# Fitting a nanobody to a helix and a strand of PHLDB1

How does a protein grip a surface where greasy side chains sit among charged ones? Covering the greasy groups releases water favorably, but burying a charge is costly unless it finds a partner. This site on human pleckstrin homology-like domain family B member 1 (PHLDB1) poses that problem across a helix and a neighboring strand.

Target sequence: SKVCRGYLVKMGGKIKSWKKRWFVFDRLKRTLSYYVDKHETKLKGVIYFQAIEEVYYDHLRSAAKKRFFRFTMVTESPNPALTFCVKTHDRLYYMVAPSAEAMRIWMDVIVTGAE

Starting nanobody (VHH): EVQLVESGGGLVQPGGSLRLSCAASGFTFDDYYMSWVRQAPGKGLEWIGRIYSGGSTSYNPSLKSLVTISRDNSKNTLYLQMNSLRAEDTATYYCARELWFKRTDSSGKTTYYMDVWGQGTTVTVSS

The two are predicted to dock like this:
């Protein structure tokens, strides 16, 4: 519960493509970091808890967007039902979990960490 | 139609225990955060706690030792277990669905919107 580790697929920042990253949630450090892989030797980014403005399930946000919007991204998520979003003041992160259970666990730790 | 229906209220003696249920219908229960809120006679609303979609919980610190919130996603049901009840726990108990985790200002303060409420179930703690 103090640390959560696992692979998630995320939309890249510079190159808009879906990339597999090793995520590390650390409640004591108050960070959600991601690396190239599970060896944690090449850090690709850090999301500080205090920077998090919203966390939500993508499919619930899409259902609430009205019937007018059929298309909200340039590249569709490979699995929209398993996609959750973390919004910071300067970026919107899209992450795809390997299962609904994993998605809910990641949502729980991130939301409770960012409170 | 989205609906929340509480049940399990009634008369209980001081020191007793009670489990309330909240049956949900008309939406994907698994994906929503859910809260319990109570209102004692003549008083305002008091938040009891929240259960997140993945099963984590957060409680009002003043009630944490007395209550446990759980959910059974296969039955679309939310539960409130209350123990060691006192006369001051006499209230109408409501379940509520929450939309999102969201910060609403630059202070970083967390805000949750309770968009659907149940009708309430009344608990009376009396000898």
């Amino acid at each position: 519960s103090k640390v959560c580790r696992g692979y998630l697929v995320k939309m890249g920042g510079k190159i808009k493509s879906w990339k597999k990253r090793w995520f590390v949630f650390d409640r004591l450090k108050r960070t959600l970091s991601y690396y190239v892989d599970k060896h944690e030797t090449k850090l690709k980014g850090v999301i500080y808890f205090q920077a998090i403005e919203e966390v939500y399930y993508d499919h619930l946000r899409s259902a609430a967007k009205k019937r007018f919007f059929r298309f909200t991204m340039v590249t569709e998520s490979p699995n929209p039902a398993l996609t959750f979003c973390v919004k910071t003041h300067d970026r919107l992160y899209y992450m795809v979990a390997p299962s609904a259970e994993a998605m809910r666990i990641w949502m729980d730790v991130i939301v409770t960490g960012a409170e | 139609e989205v609906q929340l229906v509480e049940s399990g209220g009634g008369l209980v003696q001081p020191g007793g225990s009670l489990r309330l249920s909240c049956a949900a219908s008309g939406f994907t229960f698994d994906d929503y955060y859910m809260s319990w809120v109570r209102q004692a006679p003549g008083k305002g609303l008091e938040w009891i706690g929240r259960i997140y979609s993945g099963g984590s919980t957060s409680y009002n610190p003043s009630l944490k030792s007395l209550v446990t919130i759980s959910r059974d996603n296969s039955k679309n049901t939310l539960y409130l277990q209350m123990n060691s009840l006192r006369a001051e726990d006499t209230a109408t108990y409501y379940c509520a669905r929450e939309l999102w985790f969201k910060r609403t200002d630059s202070s970083g303060k967390t805000t949750y919107y309770m968009d659907v409420w149940g009708q309430g179930t009344t608990v009376t703690v009396s000898s």

All structures and outcomes here are computed, and none has been checked by experiment. Numbering runs sequentially along each chain, without an antibody scheme. Target residues are labelled as such, and all others belong to the nanobody, whose binding loops are CDR1, CDR2 and CDR3. Each design mutates the best so far, called the working design.

## Design 1: D31M/Y52R

Q: Would one expect D31M/Y52R to bind less well than the starting nanobody?

A: Yes, weaker binding is predicted. In CDR1, D31 forms a salt bridge with target R104 and a hydrogen bond to target H59. In CDR2, Y52 lies against target V111 and T112 and hydrogen-bonds to target E115. The mutant gives up both a carboxylate and a ring, but has no reliable pose to show which matters. The starting sequence stays.

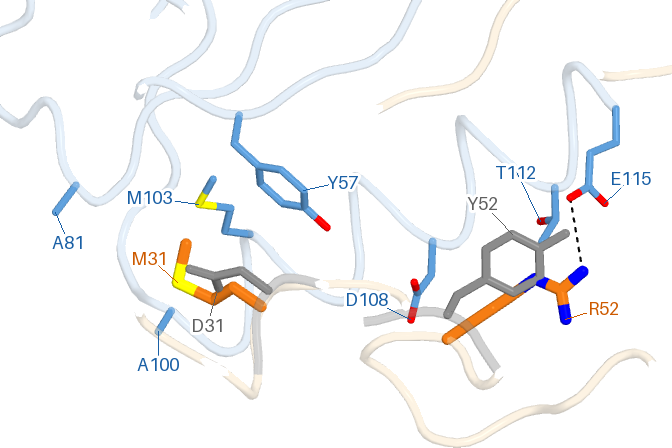
D31M/Y52R near target Y57, M103, T112 and E115, with old side chains gray, new ones orange and target residues blue. Only one of the repeated predictions is pictured each time, with dashes for its possible hydrogen bonds; the text counts only contacts that most of the models share.

## Design 2: S56Y/W100Y

Q: Does S56Y/W100Y weaken the interaction?

A: No, the modelled interaction is essentially unaffected. Position 56 in CDR2 trades hydrogen bonds to target D108 for packing against target T112. In CDR3, W100 has no steady partner, and its replacement only grazes the target strand. Gains and losses may cancel, and neither mutation is kept.

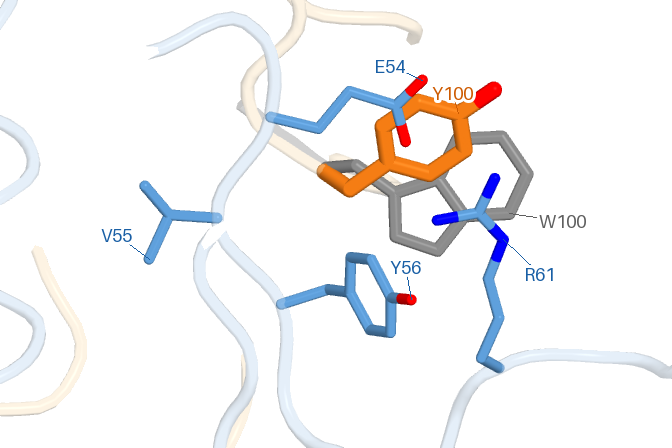
W100Y beside target E54, V55, Y56 and R61.

## Design 3: D30E/W100Y

Q: D30E/W100Y: good idea or bad idea for binding?

A: Bad idea, by prediction: binding drops, so the pair is set aside. D30 in CDR1 forms a salt bridge with target R104. Glutamate keeps the charge but adds a carbon, which might spoil the fit, though the mutant cannot be placed confidently enough to tell.

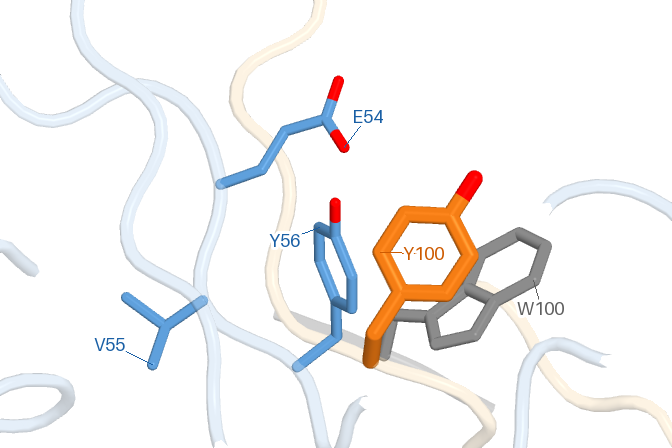
W100Y near target E54, V55 and Y56.

## Design 4: W100Y/K102V

Q: Which way does affinity move with W100Y/K102V?

A: Nowhere; predicted affinity stays about level. Y100 now rests on target Y56, and neighboring F101 gains a backbone hydrogen bond with target V55. Valine at 102, like the lysine, only brushes the strand. The added contacts bring no clear benefit, and the working design is unchanged.

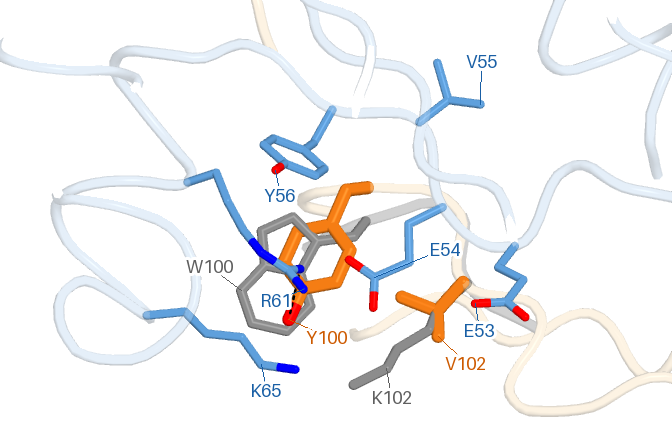
W100Y/K102V alongside target E53, E54, V55 and Y56.

## Design 5: Y33F/W100Y

Q: Should we anticipate poorer binding from Y33F/W100Y?

A: No, better binding is predicted. Y33 in CDR1 touches target V111, while phenylalanine also reaches target M107. Shedding the hydroxyl plausibly suits this nonpolar part of the helix. Y100 packs against target Y56 and R61, and F101 bonds to the backbone of target V55. Earlier pairs containing W100Y bring no gain, which points toward Y33F without isolating it. Both mutations carry forward.

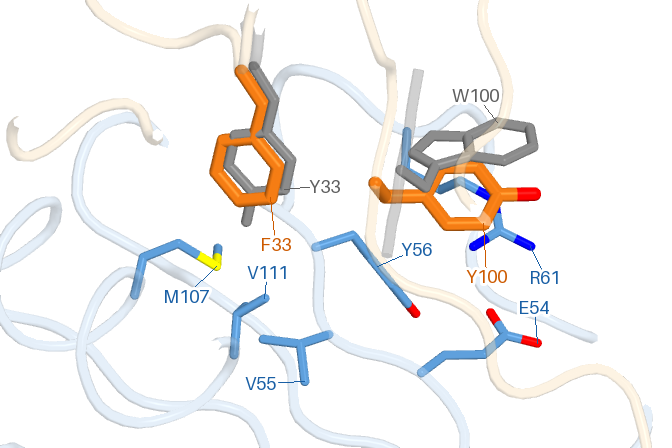
Y33F/W100Y with target Y56, R61, M107 and V111.

## Design 6: S53T/L99I

Q: Does S53T/L99I loosen the nanobody's hold?

A: Yes, the predicted interaction is far weaker. S53 in CDR2 hydrogen-bonds to target Y57 and touches target R104, while L99 in CDR3 has no steady contact. Both replacements branch close to the backbone and might strain the loops as they now sit, but no dependable pose is available to show it. The pair is dropped.

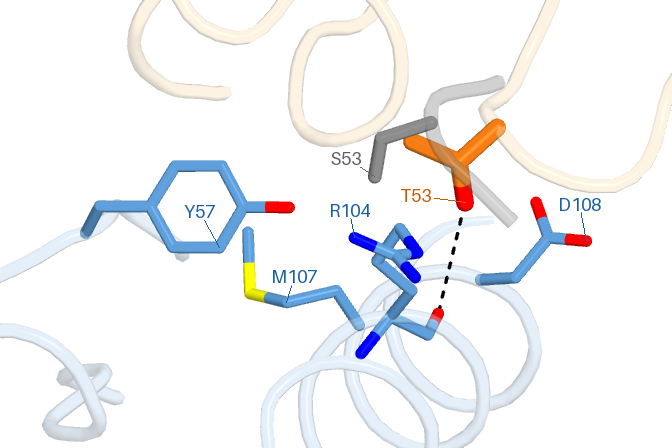
S53T among target Y57, R104, M107 and D108.

## Design 7: F33W/G54Y/E98D/Y100K

Q: Is F33W/G54Y/E98D/Y100K a good move for binding or a bad one?

A: A good one in the model, where affinity rises. W33 keeps the contacts with target M107 and V111, extends to target V55 and Y57, and hydrogen-bonds to target Y57 and D108. Its larger ring system thus spans helix and strand.

Y54 adds packing against target R104 and I105, which glycine lacks. K100 still touches target Y56 and gains a salt bridge with target E54, while D98 hardly meets the target. All four are kept and share the credit.

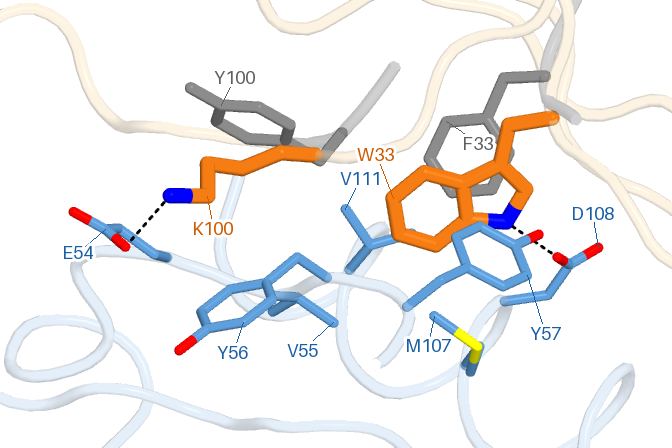
F33W and Y100K with target E54, Y56, Y57, M107, D108 and V111.

## Design 8: D31A/Y54K/K100Y/F101Y/K102M

Q: Where does D31A/Y54K/K100Y/F101Y/K102M take affinity?

A: Sharply downward, in the prediction. D31 loses its salt bridge with target R104, and K100 and K102 both lose theirs with target E54. K54 lacks the tyrosine's packing on the helix, while Y101 retains the phenylalanine's contacts and adds target A114. Lost charge pairing is a plausible cause, even though D30 picks up a bridge to target R104. None of the five is kept.

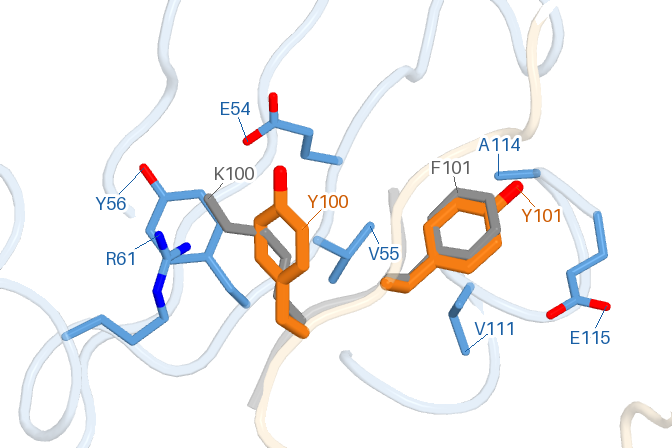
K100Y and F101Y against target E54, V55, Y56, V111 and A114.

## Design 9: W33Y/Y54G/K100Y

Q: Would W33Y/Y54G/K100Y be expected to bind less well than the working design?

A: Yes, much weaker binding is expected, and the working design stands. These reversions remove the tryptophan spanning helix and strand, the ring against target R104 and I105, and the lysine paired with target E54. No trustworthy pose emerges, and the three effects cannot be separated.

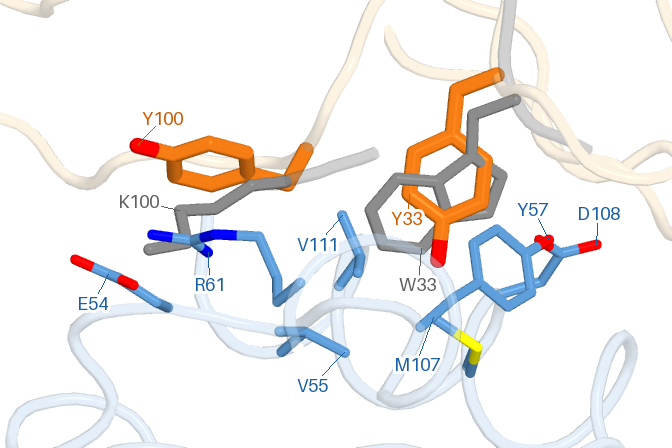
W33Y and K100Y near target E54, Y57, M107 and D108.

## Design 10: D31W/S53D/S56M/F101N

Q: Does the interaction suffer with D31W/S53D/S56M/F101N?

A: Yes, it is predicted to weaken greatly, and the set is discarded. F101 nestles among target E54, V55, V111 and E115, a space that small, polar asparagine probably fills poorly. S53D puts an acid near target D108, D31W removes a partner for target R104, and S56M alters a marginal contact. With the mutant's placement uncertain, any of these explanations is tentative.

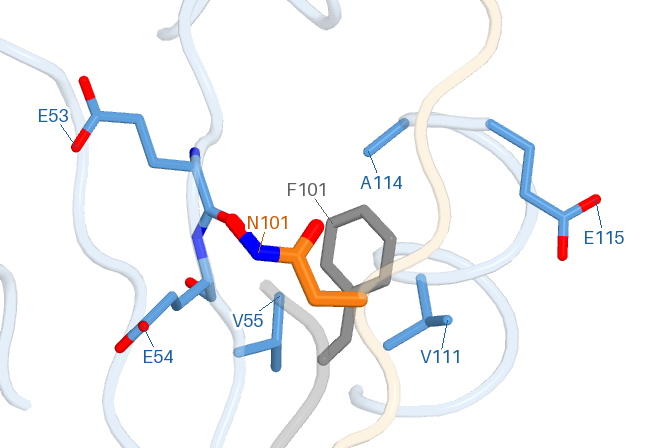
F101N amid target E54, V55, V111 and E115.

## Design 11: L99I/K102I/T104N/D105P/S107T

Q: How about L99I/K102I/T104N/D105P/S107T: help or harm?

A: Help; computed affinity rises, and all five CDR3 mutations carry forward. The contacts explain this poorly. I99 loses a backbone bond with target Y57, I102 loses the salt bridge with target E54, and the other three make little or no contact. Elsewhere, F101 gains packing against target I52 and A114, and D30 pairs with target R104. Proline may stiffen the loop in a useful shape, but that is conjecture.

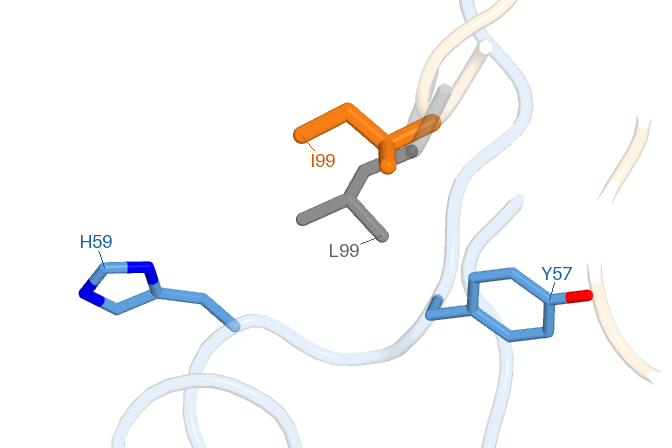
L99I beside target Y57 and H59.

## Design 12: D31L/Y52A

Q: In which direction does D31L/Y52A shift affinity?

A: Downward, by a large predicted margin. L31 exchanges the salt bridge with target R104 for packing against target M103. Alanine at 52 loses the ring's contacts with target V111 and T112, along with the hydrogen bond to target E115. That probably leaves part of the helix poorly covered. The pair is not adopted.

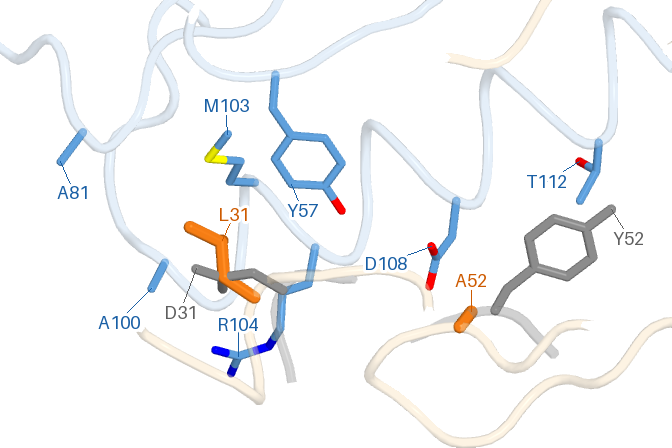
D31L/Y52A with target Y57, M103, R104, D108 and T112.

## Design 13: D31L/Y54G/S58N

Q: Would one anticipate weaker binding from D31L/Y54G/S58N?

A: No, slightly better binding is predicted, and all three are kept. L31 again meets target M103, and the backbones of L31, W33 and I99 all bond to target Y57. G54 gives up side-chain packing but holds its backbone bond to target D108, while position 58 still only skims target E115. Since leucine is tolerated here, Y52A becomes the likelier culprit in design 12.

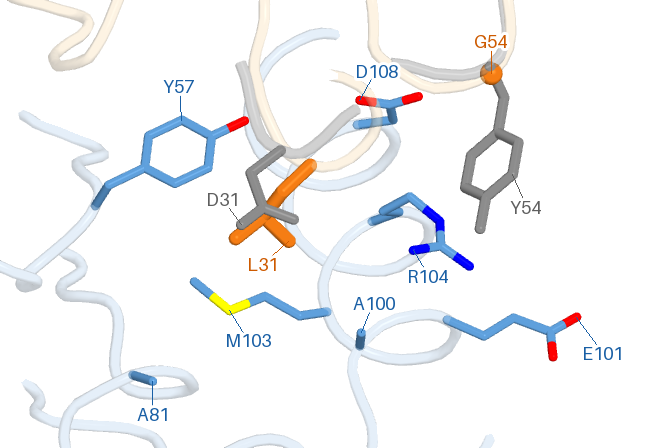
D31L and Y54G near target Y57, M103, R104 and D108.

## Design 14: G54R

Q: Does G54R weaken binding?

A: No, predicted binding is about the same. Arginine lies along target R104 and I105 and preserves the backbone bond to target D108, while Y52 and P105 each lose some packing. More contact at 54 seems insufficient by itself, and glycine stays.

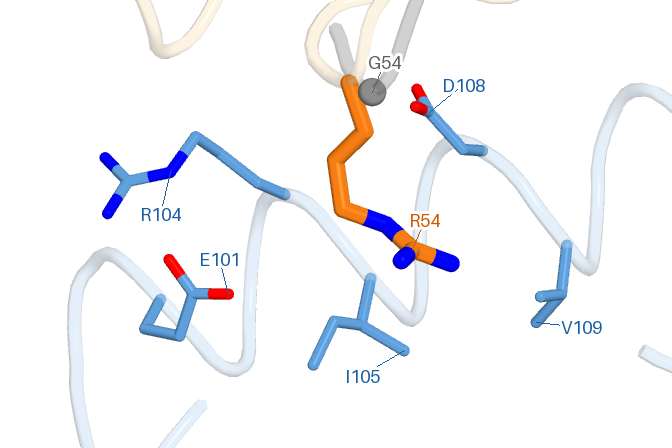
G54R beside target R104, I105 and D108.

## Design 15: S53T/G54R/T111K

Q: S53T/G54R/T111K: a plus or a minus for binding?

A: A small plus, as predicted affinity edges up. T53 keeps the serine's contacts and adds hydrogen bonds to target D108 and the backbone of target R104. R54 now forms a salt bridge with target D108, and position 111 has no steady contact before or after.

Because G54R alone is neutral, threonine may help position the arginine. S53T and L99I also coexist here, suggesting that their poor showing in design 6 depends on the surrounding sequence. All three mutations join the working design.

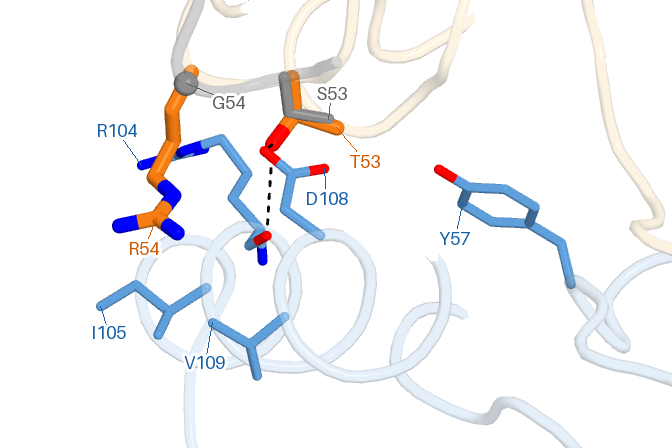
S53T and G54R with target Y57, R104, I105 and D108.

## Design 16: K100I/D115Q

Q: What happens to affinity with K100I/D115Q?

A: It falls in the model. Isoleucine packs against target Y56 and R61 but cannot replace the lysine's salt bridge with target E54. Position 115 in CDR3 stays on the fringe, near target H59 before and target L60 after. The lost charge pair is the likelier cause, and neither mutation is retained.

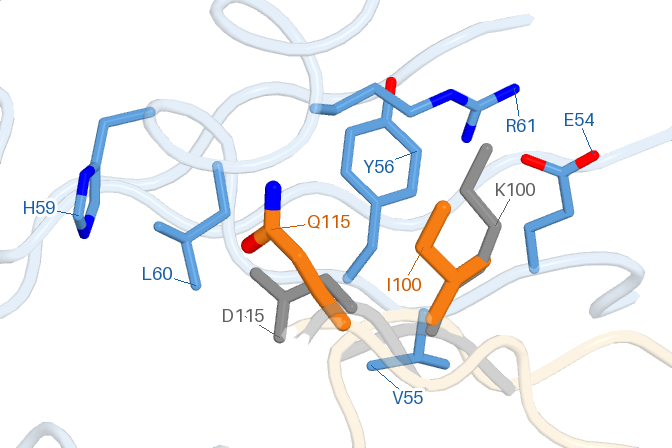
K100I/D115Q near target E54, Y56, H59, L60 and R61.

## Design 17: R54S/K111T

Q: Should R54S/K111T bind less well than the working design?

A: Yes, slightly weaker binding is anticipated. Serine maintains the backbone bond to target D108 but loses that salt bridge and the packing against target R104 and I105. Position 111 still has no steady partner, so the small decline probably comes from position 54. The working design is unchanged.

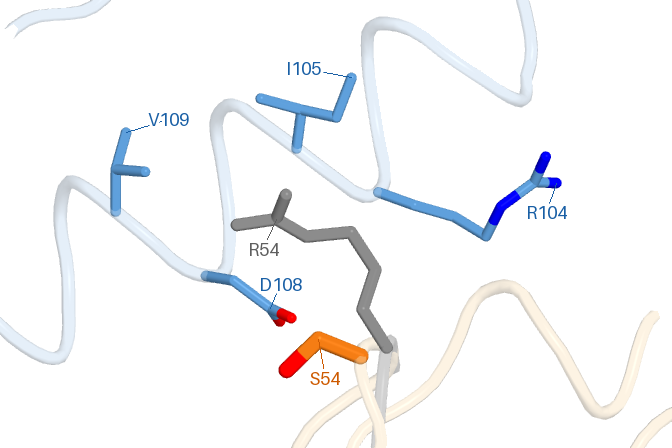
R54S beside target R104, I105 and D108.

## What this target wants

The best overall is design 15, predicted to bind far better than the start, with a confidently modelled interface.

Final sequence: EVQLVESGGGLVQPGGSLRLSCAASGFTFDLYWMSWVRQAPGKGLEWIGRIYTRGSTNYNPSLKSLVTISRDNSKNTLYLQMNSLRAEDTATYYCARDIKFIRNPSTGKTKYYMDVWGQGTTVTVSS

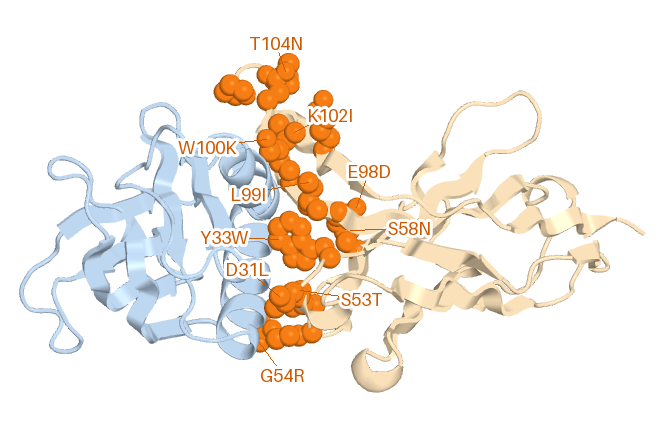
The final complex, with the target pale blue, the nanobody pale orange and side chains that differ from the start as orange spheres.

The predictions favor an aromatic center around target V111. W33 and F101 each reach from the helix to target V55 on the strand, while Y52 covers target T112 and bonds to target E115. Backbone hydrogen bonds from I99, F101 and R103 fasten CDR3 along the strand, and leucine at 31 suits target A100 and M103.

Around that center, they favor complementary charges: D30 for target R104, R50 for target E115 and K100 for target E54. T53 and R54 together engage target D108, though the predicted gain is slight and glycine also serves at 54.

The predictions argue against replacing the rings at 52 and 101 with small or charged side chains, returning 33 to tyrosine, or removing the charge at 100. These warnings all come from combined mutations, so each is best rechecked in the sequence where it will be used.